# Minibinder design against a CYTH domain-containing protein

The target is a CYTH domain-containing protein from Pseudomonadota.

Target sequence: MGIEIERRFLVETDAWRAAFSAGGGAARRLRQIYLAADETRTIRIRVTEGVSAALTIKLGAGLSRGEFEYAIPLADADAMAVGALGQPIDKTRHDIPLGRHTIELDVYEGALAHLVVAEIELETETDVLDLPAWLGREITGDPAYSNARLALAGRP

Starting binder: RRRRRRRRRAREALRELLRRLRRRARRQGRPLSTADLLQVLLEAFKNGMSDDDFKEFFRELKEEQ

Structure prediction before any mutation:
């Protein structure tokens, strides 16, 4: 079992775009569907760039969560999509360097348009970050902004 | 007491489901499919297994792949 430790922030300006360009400009489209979800557990499928797919199980809530991920055939992801709960999540993920860490900045599309969330995966729960000024309110562990809740209920 | 017995029965039922799916896959000359894995994971989700039980079951499932 892998452990995922991440902090999450809203982003309400476009100031991040300069940092994104300066950092090499790596981005990718993600489509996520949720097959099961409750307060502390999710099962989801993610398709990346329309060409690869993974089945992910997340356990827990908050800063640190258990994570299990399997690569699956794209055709299986397509077949499983009929079981999606709520709406698919479509977003473009942008990588922005932050010292030895990376900010994964997601620009949401479709029904969740204008939502922008920055995620920073940590090595330990006590990592110190030099946070850019363009980060907004921290939403780590806020259930209203989990991707599962966004899929089921939309923006808070 | 009652909670502990319910969890034990749930784990046994999931192991039996997994055994059945493995036997079927073996008869068909294939590994467990994504659909088989999803069936097992959804049943574990429904049965309310503790996070520790789920982690251990998941570890066993991954080792069998």
């Amino acid at each position: 079992m892998g452990i995922e430790i991440e902090r999450r922030f809203l982003v309400e300006t476009d100031a991040w775009r300069a940092a994104f360009s300066a950092g090499g400009g790596a981005a990718r489209r993600l489509r996520q569907i949720y097959l099961a979800a409750d307060e502390t557990r999710t099962i989801r499928i993610r398709v990346t760039e329309g060409v690869s797919a993974a089945l992910t199980i997340k356990l827990g809530a908050g800063l640190s969560r258990g994570e299990f991920e399997y690569a699956i055939p794209l055709a299986d992801a397509d077949a499983m999509a009929v079981g999606a709960l709520g709406q698919p999540i479509d977003k473009t993920r942008h990588d922005i360097p932050l010292g030895r860490h990376t900010i994964e900045l997601d620009v949401y599309e479709g029904a969740l348009a204008h939502l922008v969330v920055a995620e920073i995966e940590l090595e330990t729960e006590t990592d110190v970050l030099d946070l850019p000024a363009w980060l907004g309110r921290e939403i780590t562990g806020d259930p209203a902004y989990s991707n599962a809740r966004l899929a089921l209920a939309g923006r808070p | 007491r009652r909670r502990r017995r319910r969890r034990r029965r749930a784990r046994e039922a999931l192991r039996e489901l997994l055994r059945r799916l493995r036997r079927r896959a073996r008869r068909q000359g294939r590994p467990l499919s994504t659909a088989d894995l999803l069936q097992v994971l959804l049943e574990a989700f429904k049965n309310g297994m503790s996070d520790d039980d789920f982690k251990e079951f998941f570890r066993e499932l991954k080792e069998e792949q």

All structures and outcomes here are computed predictions, with no experimental check.

## The nonpolar face of helix 2

The first design makes Ala35Phe in the binder's second helix, where the alanine only grazes the target's Met80. Computed binding is essentially unchanged. The complex has no reliable pose, so what the ring touches is unknown, and the starting binder remains the template.

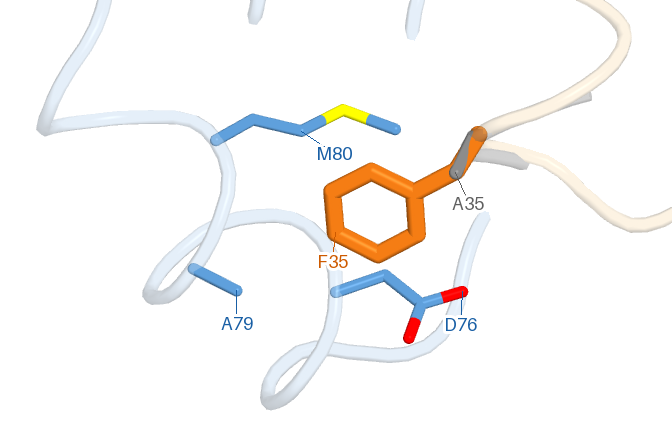
Ala35Phe near the target's Asp76, Ala79 and Met80, with the old side chain in gray, the new one in orange and target residues in blue. The close-ups each come from a single predicted structure, whose polar contacts are dashed; only those that persist from model to model count as bonds in the text.

Leu41Tyr replaces a leucine that rests on the target's Ile57. Predicted affinity decreases, and the substitution is dropped. The binder's placement is uncertain, but a bulky ring with a polar tip may be a poor match for this aliphatic contact.

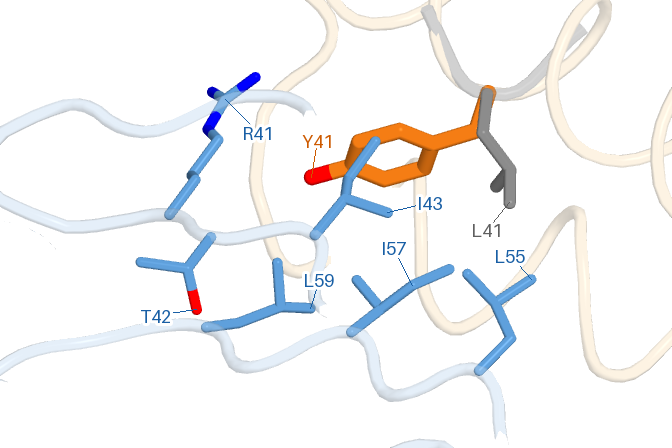
Leu41Tyr with the target's Ile43, Leu55, Ile57 and Leu59.

Leu38Ile/Lys62Tyr changes a leucine lying against the target's Leu35 and Met80, and a helix 3 lysine that brushes its Tyr70. Computed binding holds level. With no dependable pose to interpret, the pair teaches little and is not kept.

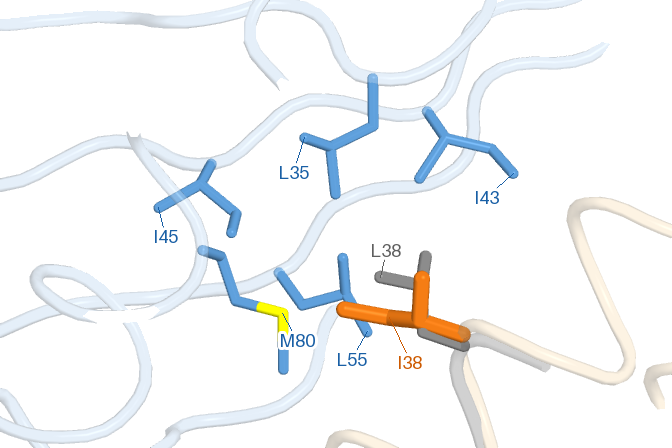
Leu38Ile among the target's Leu35, Ile43, Leu55 and Met80.

## The C-terminal region and the target's Tyr70

Gln65Arg alters the binder's terminal residue, which has no lasting contact with the target. Predicted affinity stays about the same. The arginine lies against the target's Tyr70, showing that the ring is within reach, but the template is unchanged.

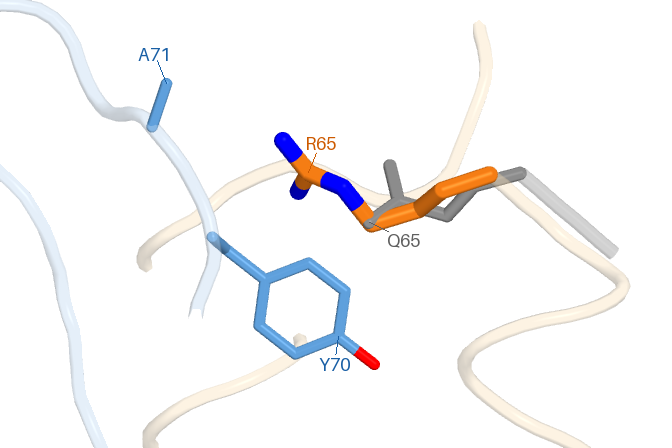
Gln65Arg beside the target's Tyr70 and Ala71.

Phe58His/Gln65Phe changes the same terminal residue along with a helix 3 phenylalanine that contacts the target's Ile57, Phe68 and Tyr70. Computed binding goes up sharply, and this design becomes the template. His58 gives up Ile57, keeps both aromatic neighbors and hydrogen-bonds to Tyr70, while Phe65 packs against Tyr70. The binder's Phe45 also shifts from the target's Ala36, Ala37 and Asp38 toward its Ile57 and Leu59. Engaging Tyr70 through both its hydroxyl and its ring plausibly anchors the binder, though neither substitution can be credited alone.

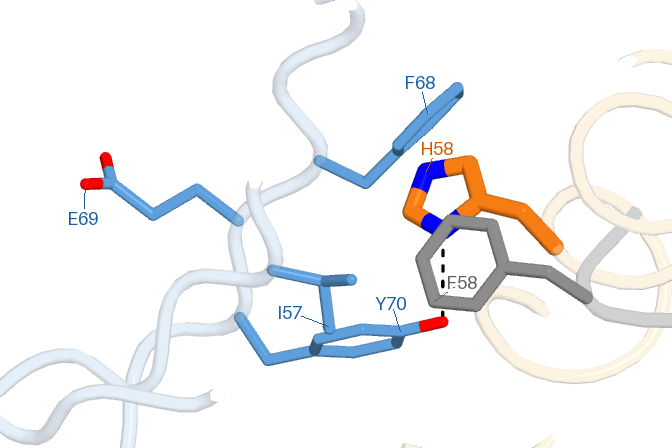
Phe58His with the target's Ile57, Phe68, Glu69 and Tyr70.

Leu42Met/His58Tyr replaces that histidine and a leucine in marginal contact with the target's Ala36 and Ile43. The pair is predicted to diminish binding greatly and is discarded. Met42 packs on the target's Ala36. Tyr58 keeps the aromatic contacts and reaches the target's Met1, but the hydrogen bond to Tyr70 disappears, as does the salt bridge from the binder's Asp51 to the target's Arg41. Those polar losses may explain the drop, although the methionine could also contribute.

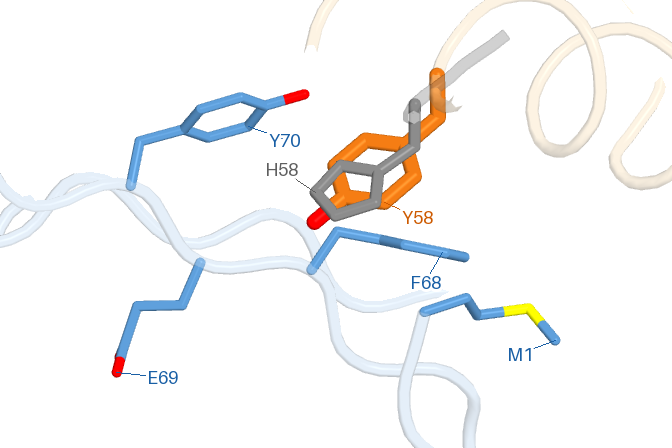
His58Tyr with the target's Met1, Phe68, Glu69 and Tyr70.

## Helix 2 and the rim of the interface

In Ala35Leu/Met49Trp, the alanine sits at the fringe of the target's Met80, and the methionine, in the loop after helix 2, makes a backbone hydrogen bond to the target's Arg41. Predicted affinity decreases steeply, so the template stands. Leu35 now packs on Met80, but Trp49 scarcely meets Arg41 and the hydrogen bond is gone. The large indole may disturb the loop, though its effect cannot be separated from the leucine's.

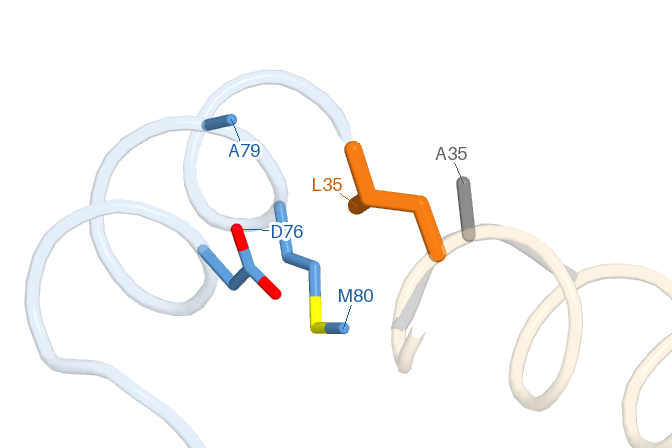
Ala35Leu near the target's Asp76, Ala79 and Met80.

Lys62Arg changes a lysine that, in this template, hydrogen-bonds to the backbone of the target's Glu69 and leans on its Tyr70. Computed binding hardly moves. Arginine makes the same contacts, as suits another long, positively charged donor, and lysine is retained.

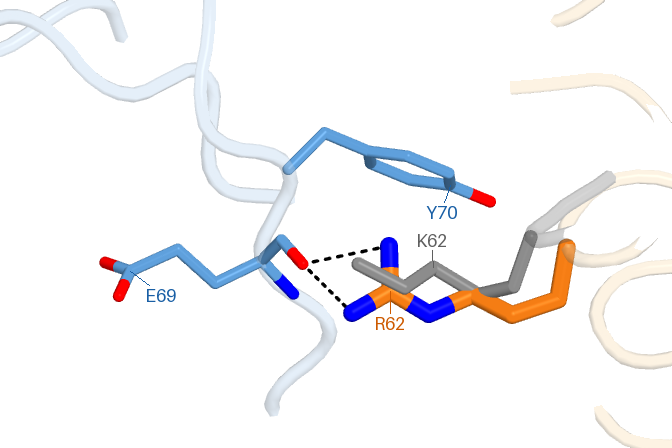
Lys62Arg beside the target's Glu69 and Tyr70.

Leu41Phe puts a ring with no hydroxyl in place of the leucine on the target's Ile57. Computed binding goes down, and leucine stays. Phe41 keeps Ile57 and reaches the target's Tyr70, while the binder's Lys62 loses its hold on both Glu69 and Tyr70. Since tyrosine also lowers predicted affinity here, size or shape seems a likelier problem than polarity.

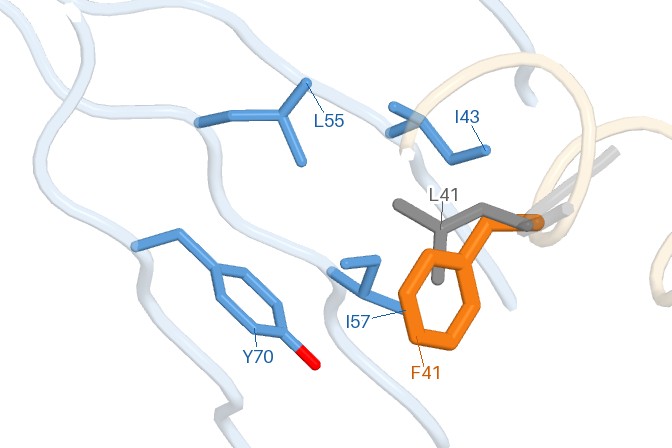
Leu41Phe with the target's Ile43, Leu55, Ile57 and Tyr70.

Leu37Asn/Leu42Met replaces one leucine that packs against the target's Tyr70 and another that skims its Ala36 and Ile43. Predicted affinity decreases markedly, and neither substitution is kept. No trustworthy pose emerges. Asparagine removes nonpolar surface and favors helices less than leucine, but Leu42Met appears in an earlier large drop too, so either could be responsible.

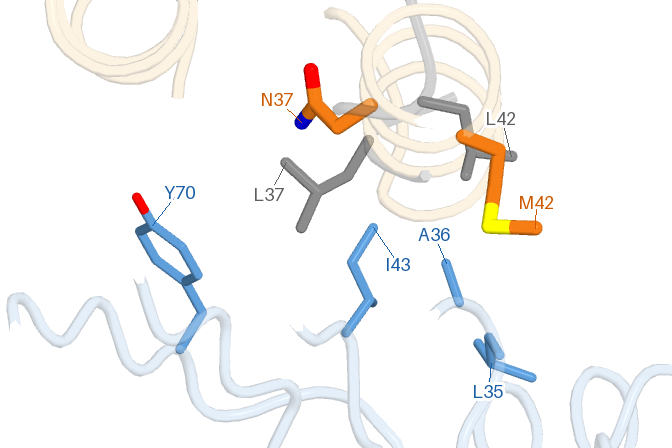
Leu37Asn/Leu42Met with the target's Leu35, Ala36, Ile43 and Tyr70.

Leu42Val/Gly48Gln changes the same lightly engaged Leu42 and a loop glycine with no persistent target contact. Computed binding goes down a long way, leaving the template as it is. The complex cannot be placed with confidence, and the sparse original contacts do not explain the loss. The cause may lie within the binder, since β-branched valine suits helices poorly and glycine permits turns that glutamine resists.

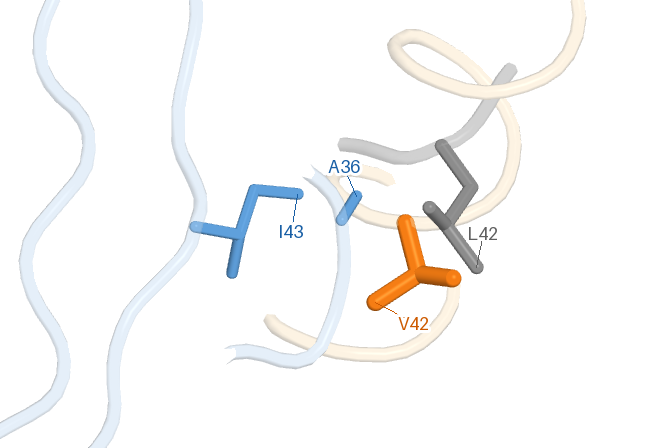
Leu42Val near the target's Ala36 and Ile43.

## Helix 3 and its neighbors across the target's strands

Phe54Tyr adds a hydroxyl to a ring that sits on the target's Ile57, Leu59 and Phe68. This is predicted to boost binding, and the design becomes the template. Tyr54 preserves those contacts and also packs against and hydrogen-bonds to the target's Tyr70. Helix 2 adjusts as well, with Leu37 reaching the target's Leu55, Leu41 reaching its Ile43 and Leu55, and Phe45 leaving its Ile57 and Leu59. The gain belongs to this substitution alone, probably because the hydroxyl finds a partner without costing the ring its packing.

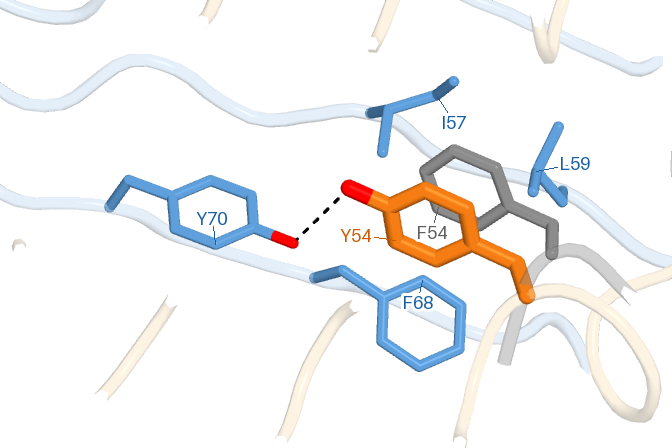
Phe54Tyr with the target's Ile57, Leu59, Phe68 and Tyr70.

Leu37Pro/Leu61Met changes a leucine on each helix. Both touch the target's Tyr70, and Leu37 also meets its Leu55. Predicted affinity decreases drastically, and the pair is set aside. There is no credible pose to inspect. Proline lacks a backbone NH and could distort helix 2, and like asparagine it removes leucine's nonpolar reach, though the methionine's share is unknown.

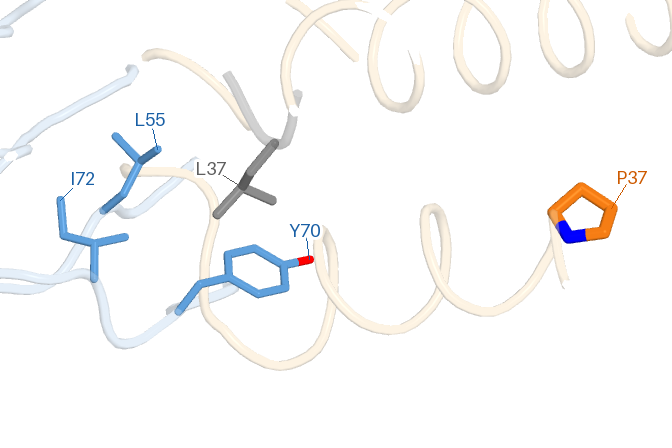
Leu37Pro, overlaid on the template's pose, with the target's Leu55, Tyr70 and Ile72.

Ala35Phe/Asp51Pro changes an alanine that now has no steady contact and an aspartate, early in helix 3, that lies against the target's Leu59, Gly66 and Phe68. Computed binding goes up, and both substitutions enter the template. Phe35 packs on the target's Met80, and Pro51 keeps the aspartate's neighbors. Proline often fits the start of a helix, and here it removes a charge from a largely nonpolar patch. Ala35Phe alone has no clear effect in the starting binder, but that is a different background, so the credit remains unassigned.

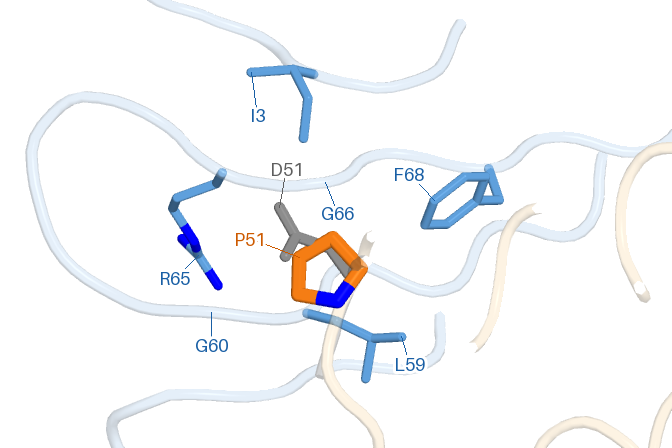
Asp51Pro with the target's Ile3, Leu59, Gly66 and Phe68.

## The central packing and its flanks

Leu41Tyr/Leu61Ile replaces the leucine now nestled among the target's Ile43, Leu55 and Ile57, and the one resting on its Tyr70. The combination is predicted to diminish binding severely and is not adopted. Tyr41 hydrogen-bonds to Tyr70 and keeps Ile57 but leaves Ile43 and Leu55, while Ile61 retains only a glancing contact. The binder's Thr34 also loses its packing on the target's Asp76 and Met80. A ring at position 41 again appears to fit badly, although the isoleucine may add to the loss.

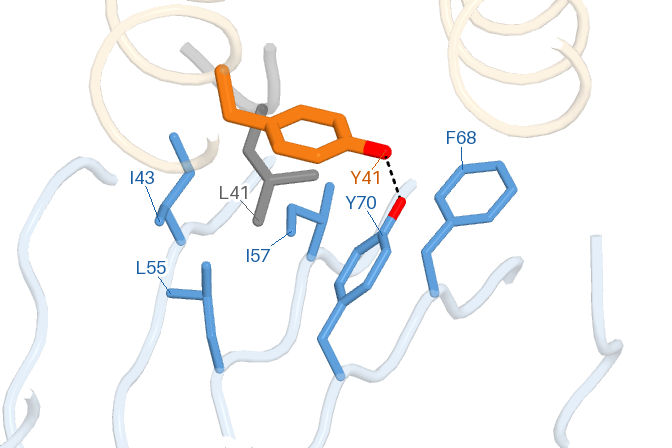
Leu41Tyr with the target's Ile43, Leu55, Ile57, Phe68 and Tyr70.

Ala44Pro/Phe65Tyr changes a helix 2 alanine just touching the target's Ile57, and the terminal phenylalanine, which packs on the target's Tyr70 and shares a backbone hydrogen bond with its Ala71. Computed binding goes down heavily, so the template is kept. Pro44 packs on Ile57 and Tyr65 stays on Tyr70, but the backbone bond is lost, and the binder's Leu41 leaves the target's Ile43. Proline this far into a helix is a likely source of strain, though the tyrosine is not cleared.

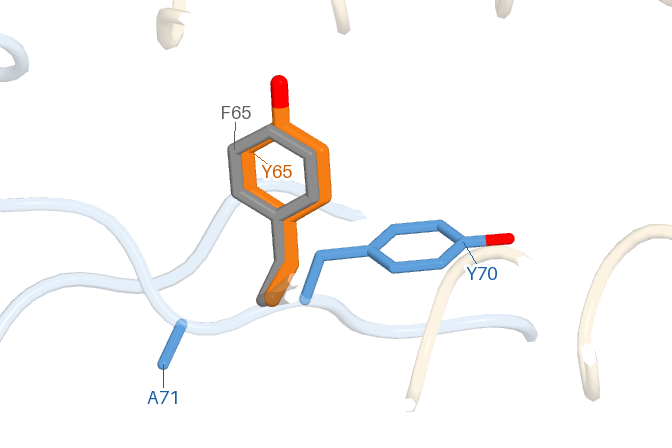
Phe65Tyr beside the target's Tyr70 and Ala71.

Phe45Tyr modifies a ring lying across the target's Ala36, Ala37, Arg41, Thr42 and Ile43, at a position whose backbone hydrogen-bonds to Arg41. Predicted affinity is little changed, and phenylalanine stays. Tyr45 keeps all of this and adds hydrogen bonds to the backbone of the target's Ala37 and Asp38. These may only repay the cost of taking the hydroxyl out of water.

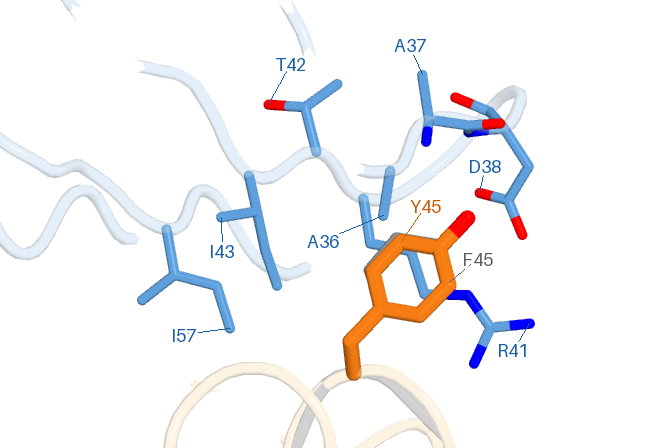
Phe45Tyr with the target's Ala36, Ala37, Asp38, Arg41, Thr42 and Ile43.

Phe45His/Tyr54Ile replaces that ring and the tyrosine spanning the target's Ile57, Leu59, Phe68 and Tyr70. Predicted affinity decreases substantially, and both are rejected. The pose is too uncertain to read. Histidine is smaller and more polar than phenylalanine, and isoleucine offers neither a ring nor a hydroxyl, so either could undermine the interface.

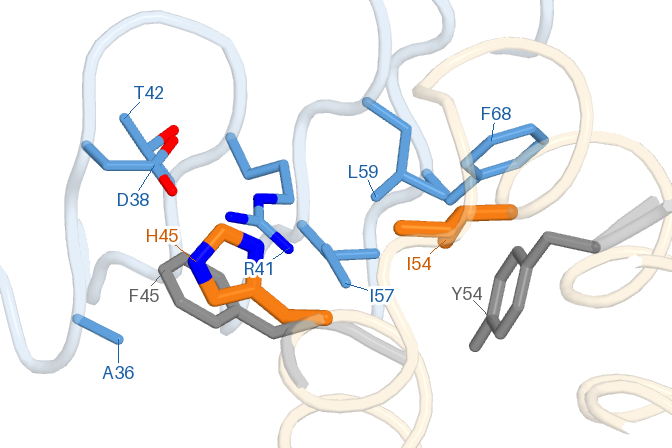
Phe45His/Tyr54Ile, overlaid on the template's pose, with the target's Ala36, Arg41, Ile57, Leu59 and Phe68.

Lys62Arg is tested on the current template, where the lysine's contact is a hydrogen bond to the backbone of the target's Glu69. Computed binding is again about level, and lysine remains. Arginine trades that bond for packing on the target's Tyr70, apparently an even exchange.

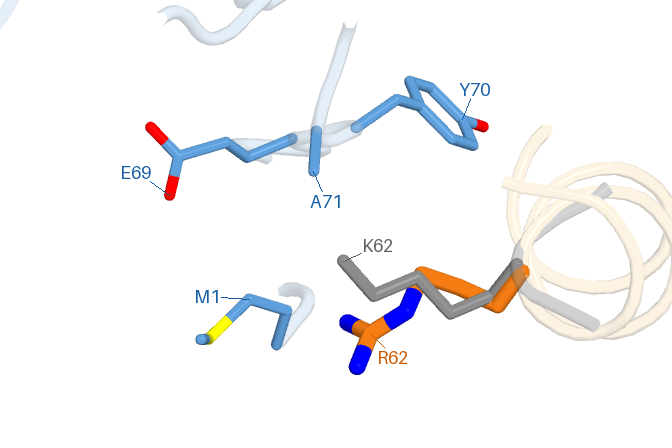
Lys62Arg with the target's Met1, Glu69, Tyr70 and Ala71.

## What this target wants from a binder

The best design carries Ala35Phe/Asp51Pro/Phe54Tyr/Phe58His/Gln65Phe. Its predicted affinity is far above that of the starting binder, and its interface is modelled with confidence.

Best design: RRRRRRRRRAREALRELLRRLRRRARRQGRPLSTFDLLQVLLEAFKNGMSPDDYKEFHRELKEEF

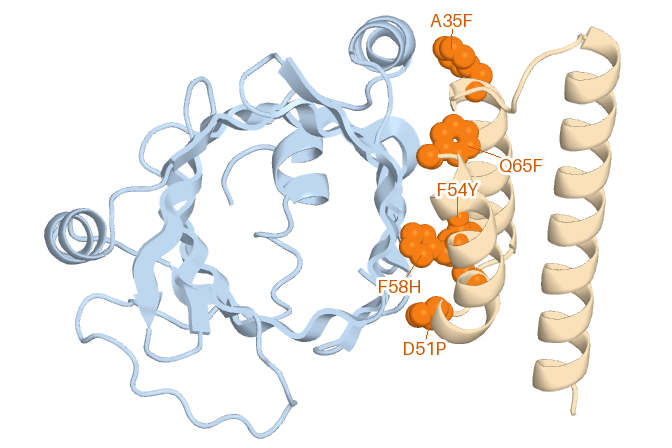
The whole complex, with the target in pale blue, the binder in pale orange and the side chains that differ from the start as orange spheres.

The predictions favor a binder that surrounds the target's Tyr70. Tyr54 and His58 combine ring packing with hydrogen bonds to it, and Leu37, Leu61 and Phe65 add nonpolar contact. Of these, only Tyr54 has a predicted benefit shown in isolation. Lysine and arginine serve about equally at position 62.

Across the target's strands, the models favor leucine at binder position 41 against Ile43, Leu55 and Ile57, phenylalanine or tyrosine at 45 over Ala36 and Ala37, and proline at 51 against Leu59 and Phe68. At the target's helix, the binder's Thr34 hydrogen-bonds to Asp76, while Phe35 and Leu38 cover Met80.

The predictions argue most clearly against an aromatic ring at binder position 41. They also caution against proline within helix 2 and against replacing Leu37, Leu42, Gly48 or Met49, though that evidence comes only from paired substitutions. An added hydrogen bond is not enough by itself, and computed binding benefits from one only where the surrounding packing is preserved.